The starting design is a nanobody of 112 residues, directed at a DUF5629 domain-containing protein from an unclassified Pseudomonas. None of these binders has been made or assayed; all structures and binding effects are computed.

Target: MTQTLLTTIPTSDMLVIDGLYTFDFRLEDQHLHITTTEGREEKRWNFDLQQLQAATFDEASQSWTLTDGTGEHRLVCMNGATGNNNDEDEADDDA

Starting design: EVQLVESGGGLVQAGGSLRLSCVASGITLGNHPVAWYRQPPGNERDWVATIRKEKLFYADSVKGRFTVSRDNAKNTLYLQMNSLEPEDTATYYCWDDDLGIWGQGTLVTVSS

Predicted structure:
């Protein structure tokens, strides 16, 4: 098995791109679309397959570096897929 | 009038602890994501931590030292900061991404 952005993003709970977290991202037809809001401004990034495959991983920061033609971007894929005990406990303040 | 008000900042020695609070008024902090950012002197804001329902997210630089939490009954977001380092010196802001608003910030200065 190969860990790549293509295999990591579908299981990610949250992305951080250029220091901005977002939950609004999707991988469609091997293109990654990321949307976030900074203040009242919507920001968008799009990466095609070649750009995703060219991404480099930095072990020290646990982040990816990739480009989309507007510049170099830093992407962190954050995953809560291991589950928390809070999602079904009454100690959760969500009710 | 909608406001986010941060508090709890101050001067602390390296290795110390502080607890920051962000009280929302005019809005209800709900199940949508809320976060802490910080702006070191002369630098851009950096993401610190986010809470979304039961899931917690931390920047690598603070993981294991900082804890974010939320008290929905008090409409308040917290950041517990332990083992503070001089590099943690910054103005700390809370952020509500779905509403697009910032607090005014609270200054944390960590001396060596």
């Amino acid at each position: 098995m190969t860990q790549t952005l293509l295999t990591t993003i579908p299981t990610s709970d949250m992305l951080v791109i250029d220091g901005l977290y977002t939950f609004d991202f999707r991988l469609e037809d091997q293109h990654l679309h990321i949307t976030t809001t900074e203040g009242r401004e919507e920001k968008r990034w799009n990466f095609d397959l070649q750009q995703l495959q060219a991404a480099t991983f930095d072990e020290a920061s646990q982040s990816w570096t990739l480009t989309d033609g507007t510049g170099e971007h830093r992407l962190v894929c954050m995953n809560g897929a291991t589950g928390n005990n809070n999602d079904e406990d009454e100690a959760d303040d969500d009710a | 009038e909608v406001q986010l008000v941060e508090s709890g900042g101050g001067l602390v020695q390296a290795g110390g602890s502080l607890r920051l609070s962000c009280v929302a008024s005019g809005i209800t902090l709900g199940n949508h994501p809320v976060a802490w950012y910080r702006q070191p002197p002369g630098n851009e804001r950096d993401w610190v931590a986010t809470i979304r329902k039961e899931k917690l997210f931390y920047a690598d630089s603070v993981k294991g030292r900082f804890t974010v939490s939320r008290d929905n009954a008090k409409n308040t977001l917290y950041l517990q900061m332990n083992s503070l380092e001089p590099e943690d010196t910054a103005t700390y802001y809370c952020w509500d991404d779905d509403l697009g608003i910032w607090g005014q910030g609270t200054l944390v200065t960590v001396s060596s």

Numbering is sequential along each chain, with no antibody scheme applied.

The binder gathers around two aromatic residues of the target. Tyr21 meets Ala35, Thr50, Trp95, Asp97 and the framework residues Tyr37 and Trp47, while Phe23 meets Pro33, Thr50, Arg52 and Phe57. Binder Trp47 also covers target Met14, Val16 and Met78. Binder Phe57 reaches target Asp13 and Met14, and nearby Lys55 forms a salt bridge with Asp13.

## Round 1: positions 34 and 57

With Val34Ile and Phe57Val, the binder is predicted to hold the target far more loosely. Val34 has no steady contact, whereas Phe57, in CDR2, spans target Asp13, Met14 and Phe23. The variant cannot be placed reliably. Valine is plausibly too short to replace the ring, though either substitution could contribute. The starting design stays.

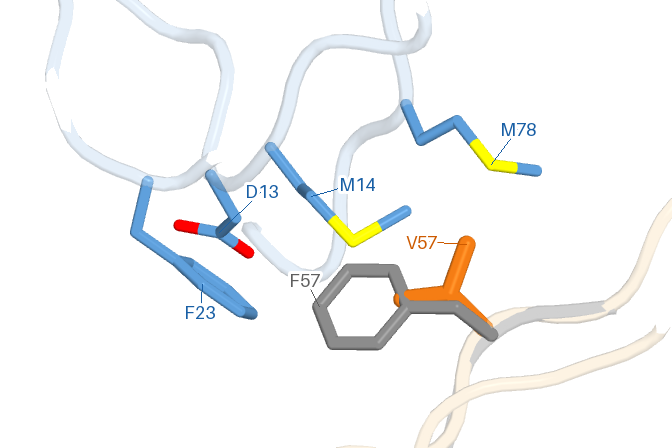
Phe57Val on the earlier pose near target Asp13, Met14 and Phe23, with the old side chain gray, the new one orange and target residues blue. Each close-up shows one of several predicted models, with close polar atoms joined by dashes; only those that persist from model to model count as bonds in the text.

## Round 2: positions 95 and 97

Judged against the best design so far, Trp95Tyr with Asp97Val diminishes predicted binding and is dropped. Both original CDR3 residues lie against target Tyr21, and Trp95 also reaches Gly39. The variant's position is uncertain, but a smaller ring and a lost carboxylate may suit the tyrosine less well.

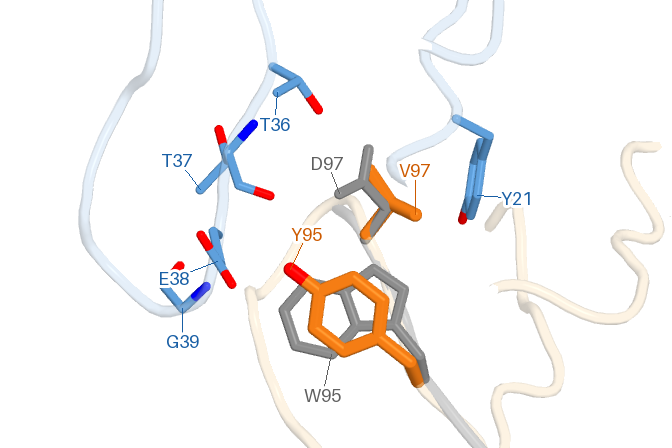
Trp95Tyr and Asp97Val on the earlier pose, near target Tyr21 and Gly39.

## Round 3: positions 35 and 57

For Ala35Thr with Phe57Tyr, predicted binding is about flat. Thr35 touches target Tyr21 as alanine did. Tyr57 retains the old ring's contacts, hydrogen-bonds to target Asp13 and reaches Asn79 and Gly80. Perhaps offsetting this, binder Thr50 leaves Tyr21 and Lys55 no longer nestles against Asp13. Neither substitution is kept.

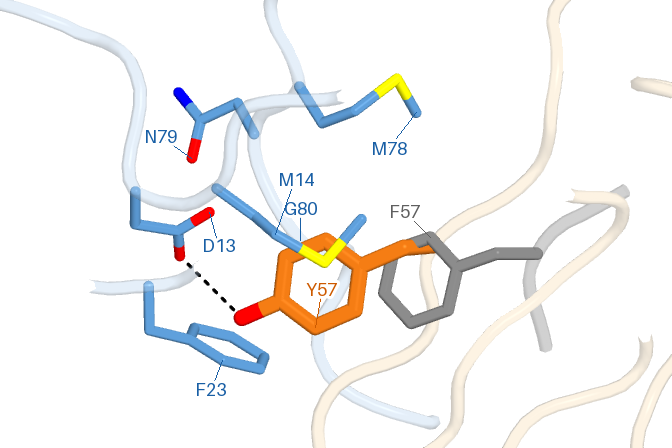
Phe57Tyr with target Asp13, Met14, Phe23, Asn79 and Gly80.

## Round 4: positions 57 and 58

The binder with Phe57Ile and Tyr58Phe should bind less avidly than the best design so far, and is set aside. Tyr58 only grazes target Met78, so losing the flat ring at 57 is the likelier cause. No dependable placement emerges to confirm this.

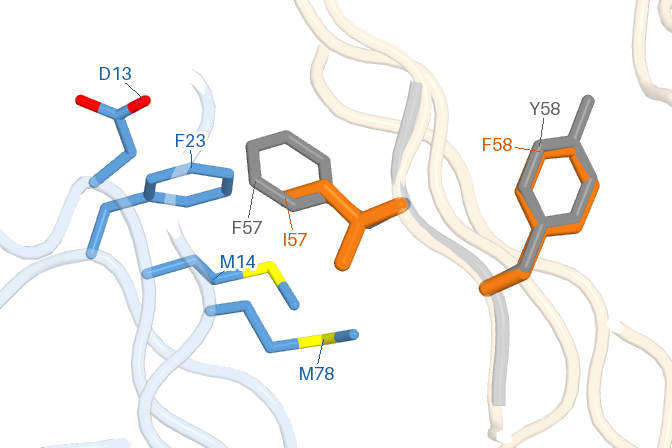
Phe57Ile and Tyr58Phe on the earlier pose, near target Met14, Phe23 and Met78.

## Round 5: positions 57 and 100

Phe57Leu with Gly100Asp is predicted to reduce affinity sharply and is discarded. The model finds no settled arrangement. Leucine keeps position 57 hydrophobic but lacks a ring face for target Met14 and Phe23. Aspartate, replacing a CDR3 glycine that skims target Gly39, also brings negative charge toward an acidic protein.

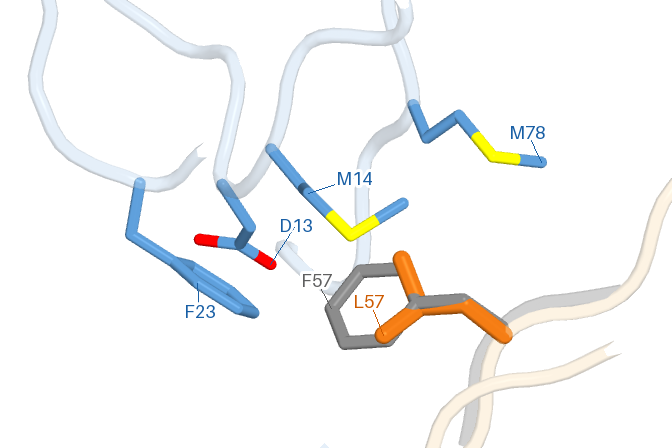
Phe57Leu on the earlier pose, near target Asp13, Met14 and Phe23.

## Round 6: positions 50 and 100

Once Thr50Leu and Gly100Tyr are introduced, the binder is expected to bind much as before. Leu50 meets target Tyr21 and Phe23 as threonine did, and Tyr100 only brushes Thr37 and Gly39. Binder Pro33 loses Phe23 and Trp95 loses Tyr21, so the added bulk seems merely to redistribute contact. The pair is not retained.

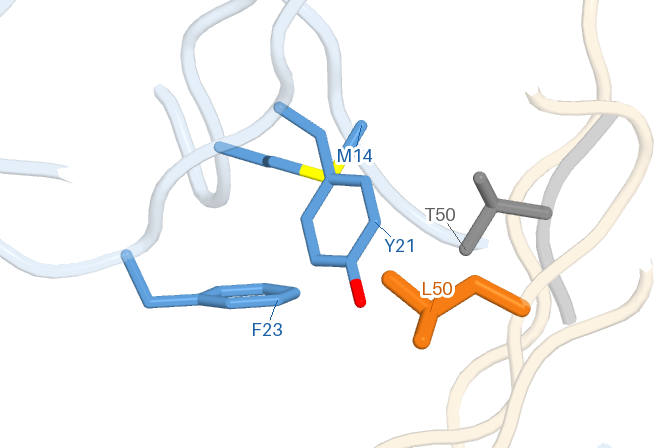
Thr50Leu with target Met14, Tyr21 and Phe23.

## Round 7: positions 33 and 57

Pro33Trp with Phe57His confers weaker predicted binding than the starting design, which stays. Both original residues rest against target Phe23, and the variant has no trustworthy placement. Tryptophan may crowd that ring from CDR1, while histidine is aromatic but smaller and more polar than phenylalanine.

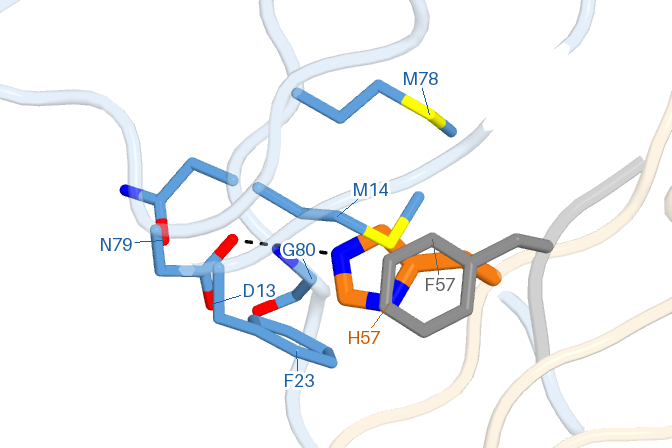
Phe57His with target Asp13, Met14 and Phe23.

## Round 8: positions 33 and 53

With Pro33Thr and Lys53Glu, predicted binding is essentially level. The binder shifts, and Thr33 only skims target Tyr21 and Phe23, where proline sat against Phe23. Neither residue at 53 makes steady contact. The pair appears tolerated but is not carried forward.

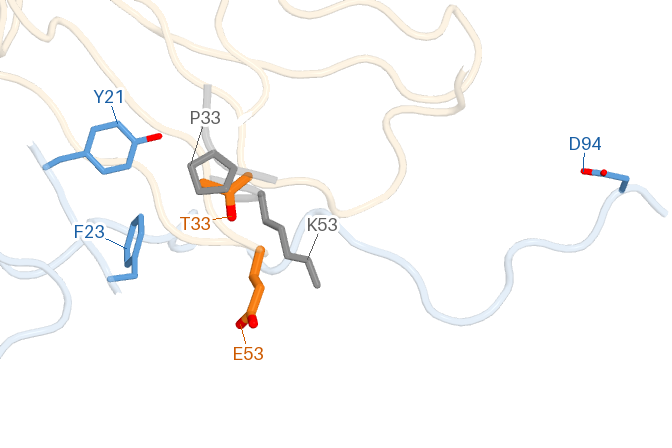
Pro33Thr and Lys53Glu with target Tyr21, Phe23 and Asp94.

## Round 9: positions 57 and 58

The binder with Phe57Ile and Tyr58Asp should bind far less avidly, so the starting design stands. Its placement is again unresolved. Only position 58 differs from round 4, where the predicted loss is smaller. Despite the marginal contact with target Met78, a ring at 58 seems preferable to a small acid, perhaps because it supports CDR2.

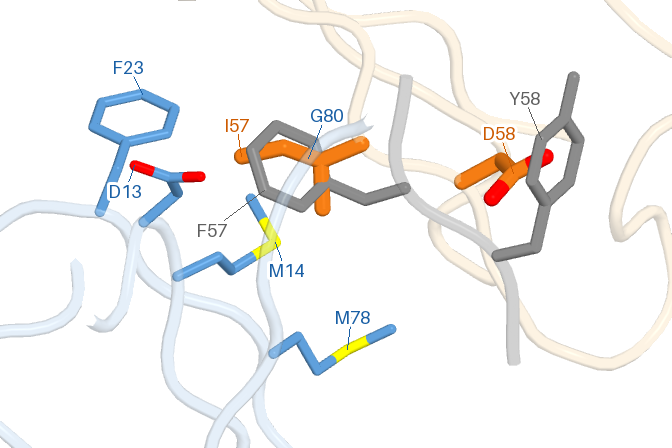
Phe57Ile and Tyr58Asp with target Met14, Phe23 and Met78.

## Round 10: positions 33 and 35

Pro33Leu with Ala35Asn is an affinity-reducing change in the model and is not kept. The original CDR1 residues touch target Phe23 and Tyr21, respectively. Leucine could fit awkwardly, or asparagine could bury an unpartnered amide, but the variant's position is too uncertain to say.

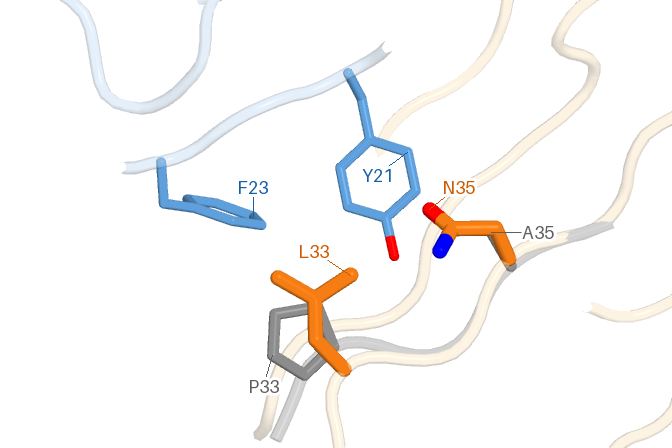
Pro33Leu and Ala35Asn on the earlier pose, near target Tyr21 and Phe23.

## Round 11: positions 33 and 56

With Pro33Ile and Leu56Gly, the binder is predicted to hold the target more tightly. Ile33 keeps the contact with target Phe23. Leu56 had no steady partner, but as the binder shifts, Gly56 forms a main-chain hydrogen bond with the backbone of target Ala81. This may outweigh the packing lost between binder Lys55 and Asp13, and between Trp95 and Tyr21. The variant becomes the best design so far.

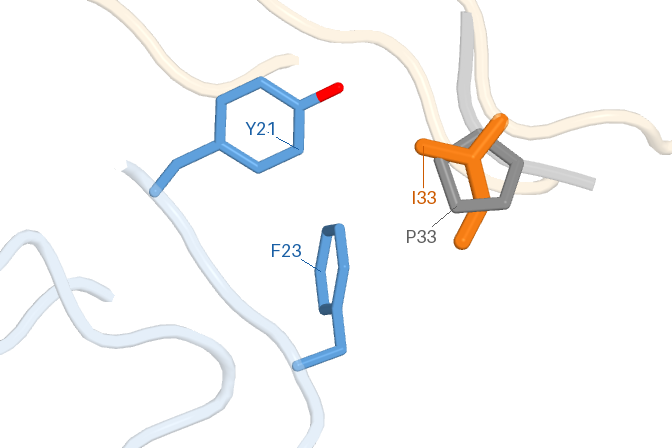
Pro33Ile near target Tyr21 and Phe23, with the old binder laid onto the new pose.

## Round 12: positions 29 and 50

Against the best design so far, Leu29Ile with Thr50Val improves predicted binding, and both are kept. Position 29 makes no steady contact in either form. Valine swaps threonine's hydroxyl for a methyl, retaining target Tyr21 and Phe23 and adding Met14, which plausibly suits this hydrophobic patch. Binder Trp47 also gains a hydrogen bond to the backbone of target Gly19.

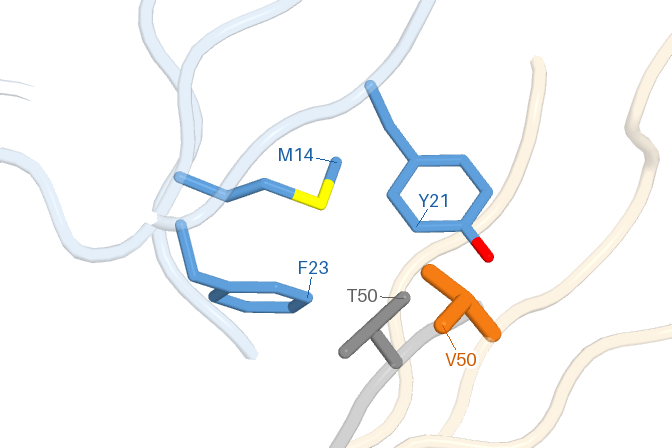
Thr50Val with target Met14, Tyr21 and Phe23.

## Round 13: positions 50 and 56

For the reversions Val50Thr and Gly56Leu, predicted binding is far down. Thr50 loses target Met14 and Trp47 loses its bond to Gly19, although binder Ile33 and Trp95 gain Tyr21. Leu56 preserves the backbone bond to target Ala81, so that bond does not require glycine. Val50 and Gly56 stay, their separate contributions unresolved.

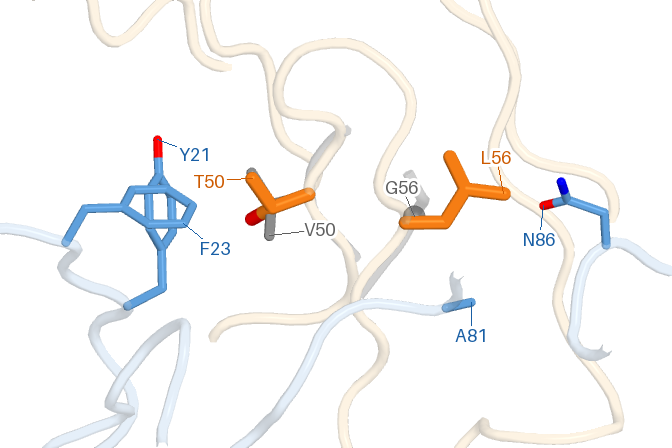
Val50Thr and Gly56Leu near target Tyr21, Phe23 and Ala81, with the old binder laid onto the new pose.

## Round 14: positions 34 and 53

The binder with Val34Met and Lys53Glu should bind more avidly, and becomes the best design so far. Neither position has a steady target contact before or after, and binder Val50 even loses target Met14. The contacts do not explain the gain.

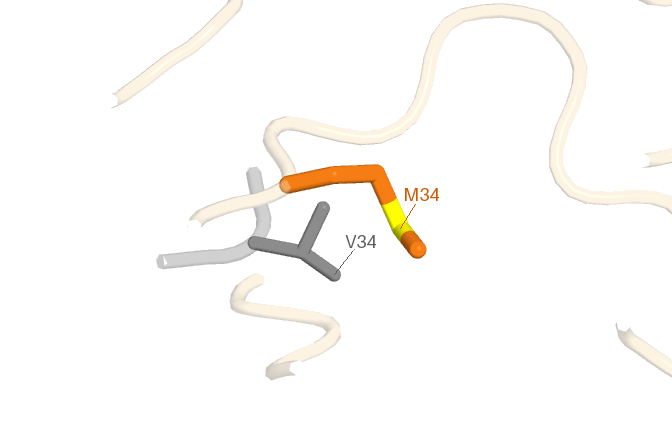
Val34Met, with no target residue close enough to be drawn.

## Round 15: positions 50 and 58

Val50Ala with Tyr58Glu is predicted to reduce affinity greatly and is dropped. Alanine keeps target Tyr21 but falls short of Phe23, while Glu58 grazes Met78 as tyrosine did. Binder Trp47 loses both Met78 and its bond to Gly19. New links to Tyr21, a contact from Ala35 and a hydrogen bond from Trp95, apparently cannot compensate. As in round 9, an acid at 58 may add to the cost.

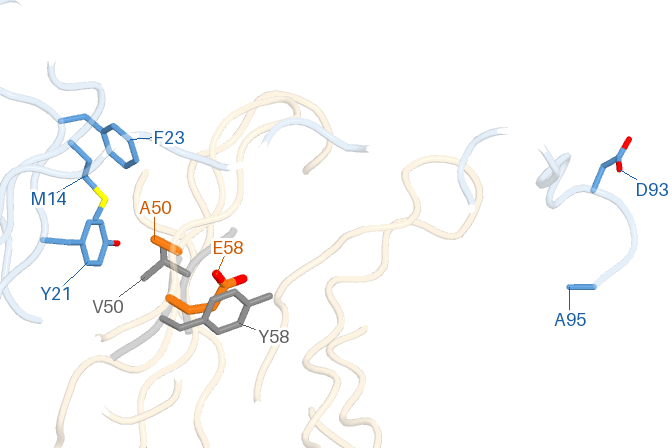
Val50Ala and Tyr58Glu with target Met14, Tyr21 and Phe23.

## Round 16: positions 33 and 97

Once Ile33Val and Asp97Tyr are introduced, predicted binding is looser. Val33 still meets target Phe23. Asp97, which by now hydrogen-bonds to target Tyr21, gives way to a ring that simply leans against it. Binder Tyr37 picks up a bond to Tyr21 and a contact with Glu38, but Trp47 loses Met78. The original polar pairing may fit better, and Ile33 and Asp97 stay.

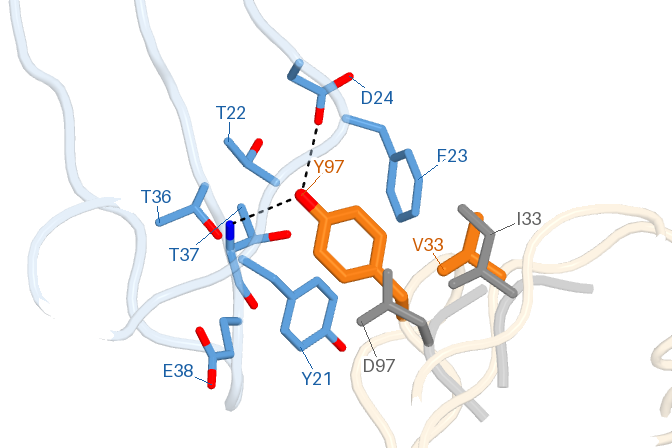
Asp97Tyr and Ile33Val with target Tyr21, Phe23 and Glu38.

## Round 17: positions 50 and 52

Judged against the best design so far, Val50Asp with Arg52Ile greatly diminishes predicted binding and is discarded. No reliable complex emerges. Aspartate would put a charge against target Tyr21 and Phe23, which is probably costly, while isoleucine removes the long, positive side chain that lay along Phe23.

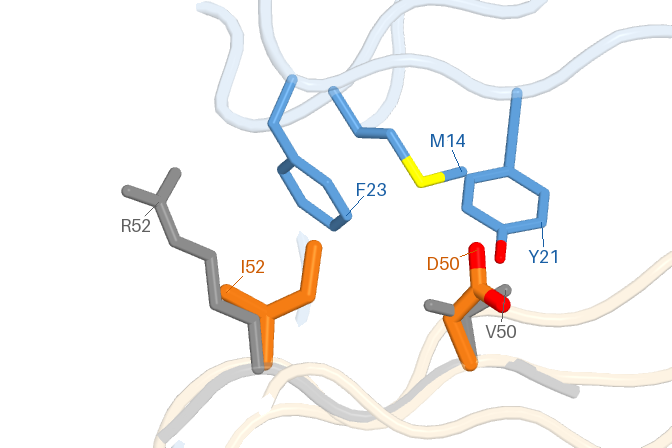
Val50Asp and Arg52Ile on the earlier pose, near target Met14, Tyr21 and Phe23.

## What the target asks of a binder

The best design overall comes from round 14 and carries Leu29Ile, Pro33Ile, Val34Met, Thr50Val, Lys53Glu and Leu56Gly. Its interface is modelled with confidence, and its predicted binding is far better than at the start.

Final design: EVQLVESGGGLVQAGGSLRLSCVASGITIGNHIMAWYRQPPGNERDWVAVIREEKGFYADSVKGRFTVSRDNAKNTLYLQMNSLEPEDTATYYCWDDDLGIWGQGTLVTVSS

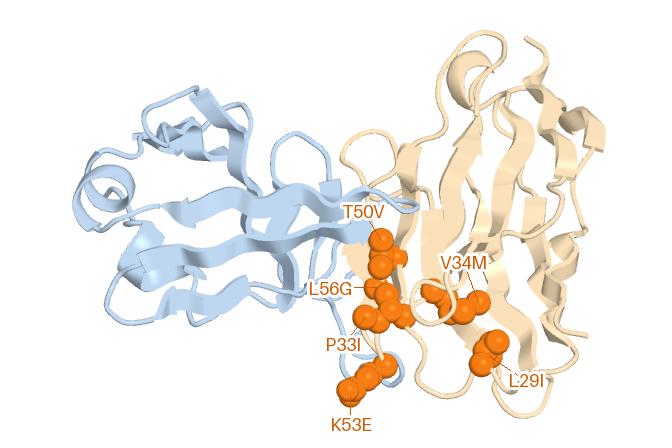
The final complex, with the target pale blue, the binder pale orange and the side chains that differ from the start as orange spheres.

The predictions favor close, largely hydrophobic cover for target Tyr21 and Phe23. Binder Val50 touches both, Ile33 and Arg52 flank Phe23, and Tyr37 and Trp47 meet Tyr21, with Trp47 extending to Val16 and Met78. Position 57 appears to need a six-membered aromatic ring: phenylalanine finally spans target Asp13, Met14, Phe23 and Met78 through Gly80, and tyrosine seems tolerated.

Polar links complete the modelled interface. Binder Asp97 hydrogen-bonds to target Tyr21, Trp47 bonds to the backbone of Gly19, and Lys55 pairs with Asp13. The main chain at Glu54 and Gly56 bonds to the target's loop at Gly83 and Ala81, respectively.

Because substitutions come in pairs, most individual preferences remain inferences. On that footing, the predictions favor a compact hydrophobic residue at 50 over alanine or aspartate, and argue against aliphatic residues or histidine at 57, acids at 58, and giving up the carboxylate at 97.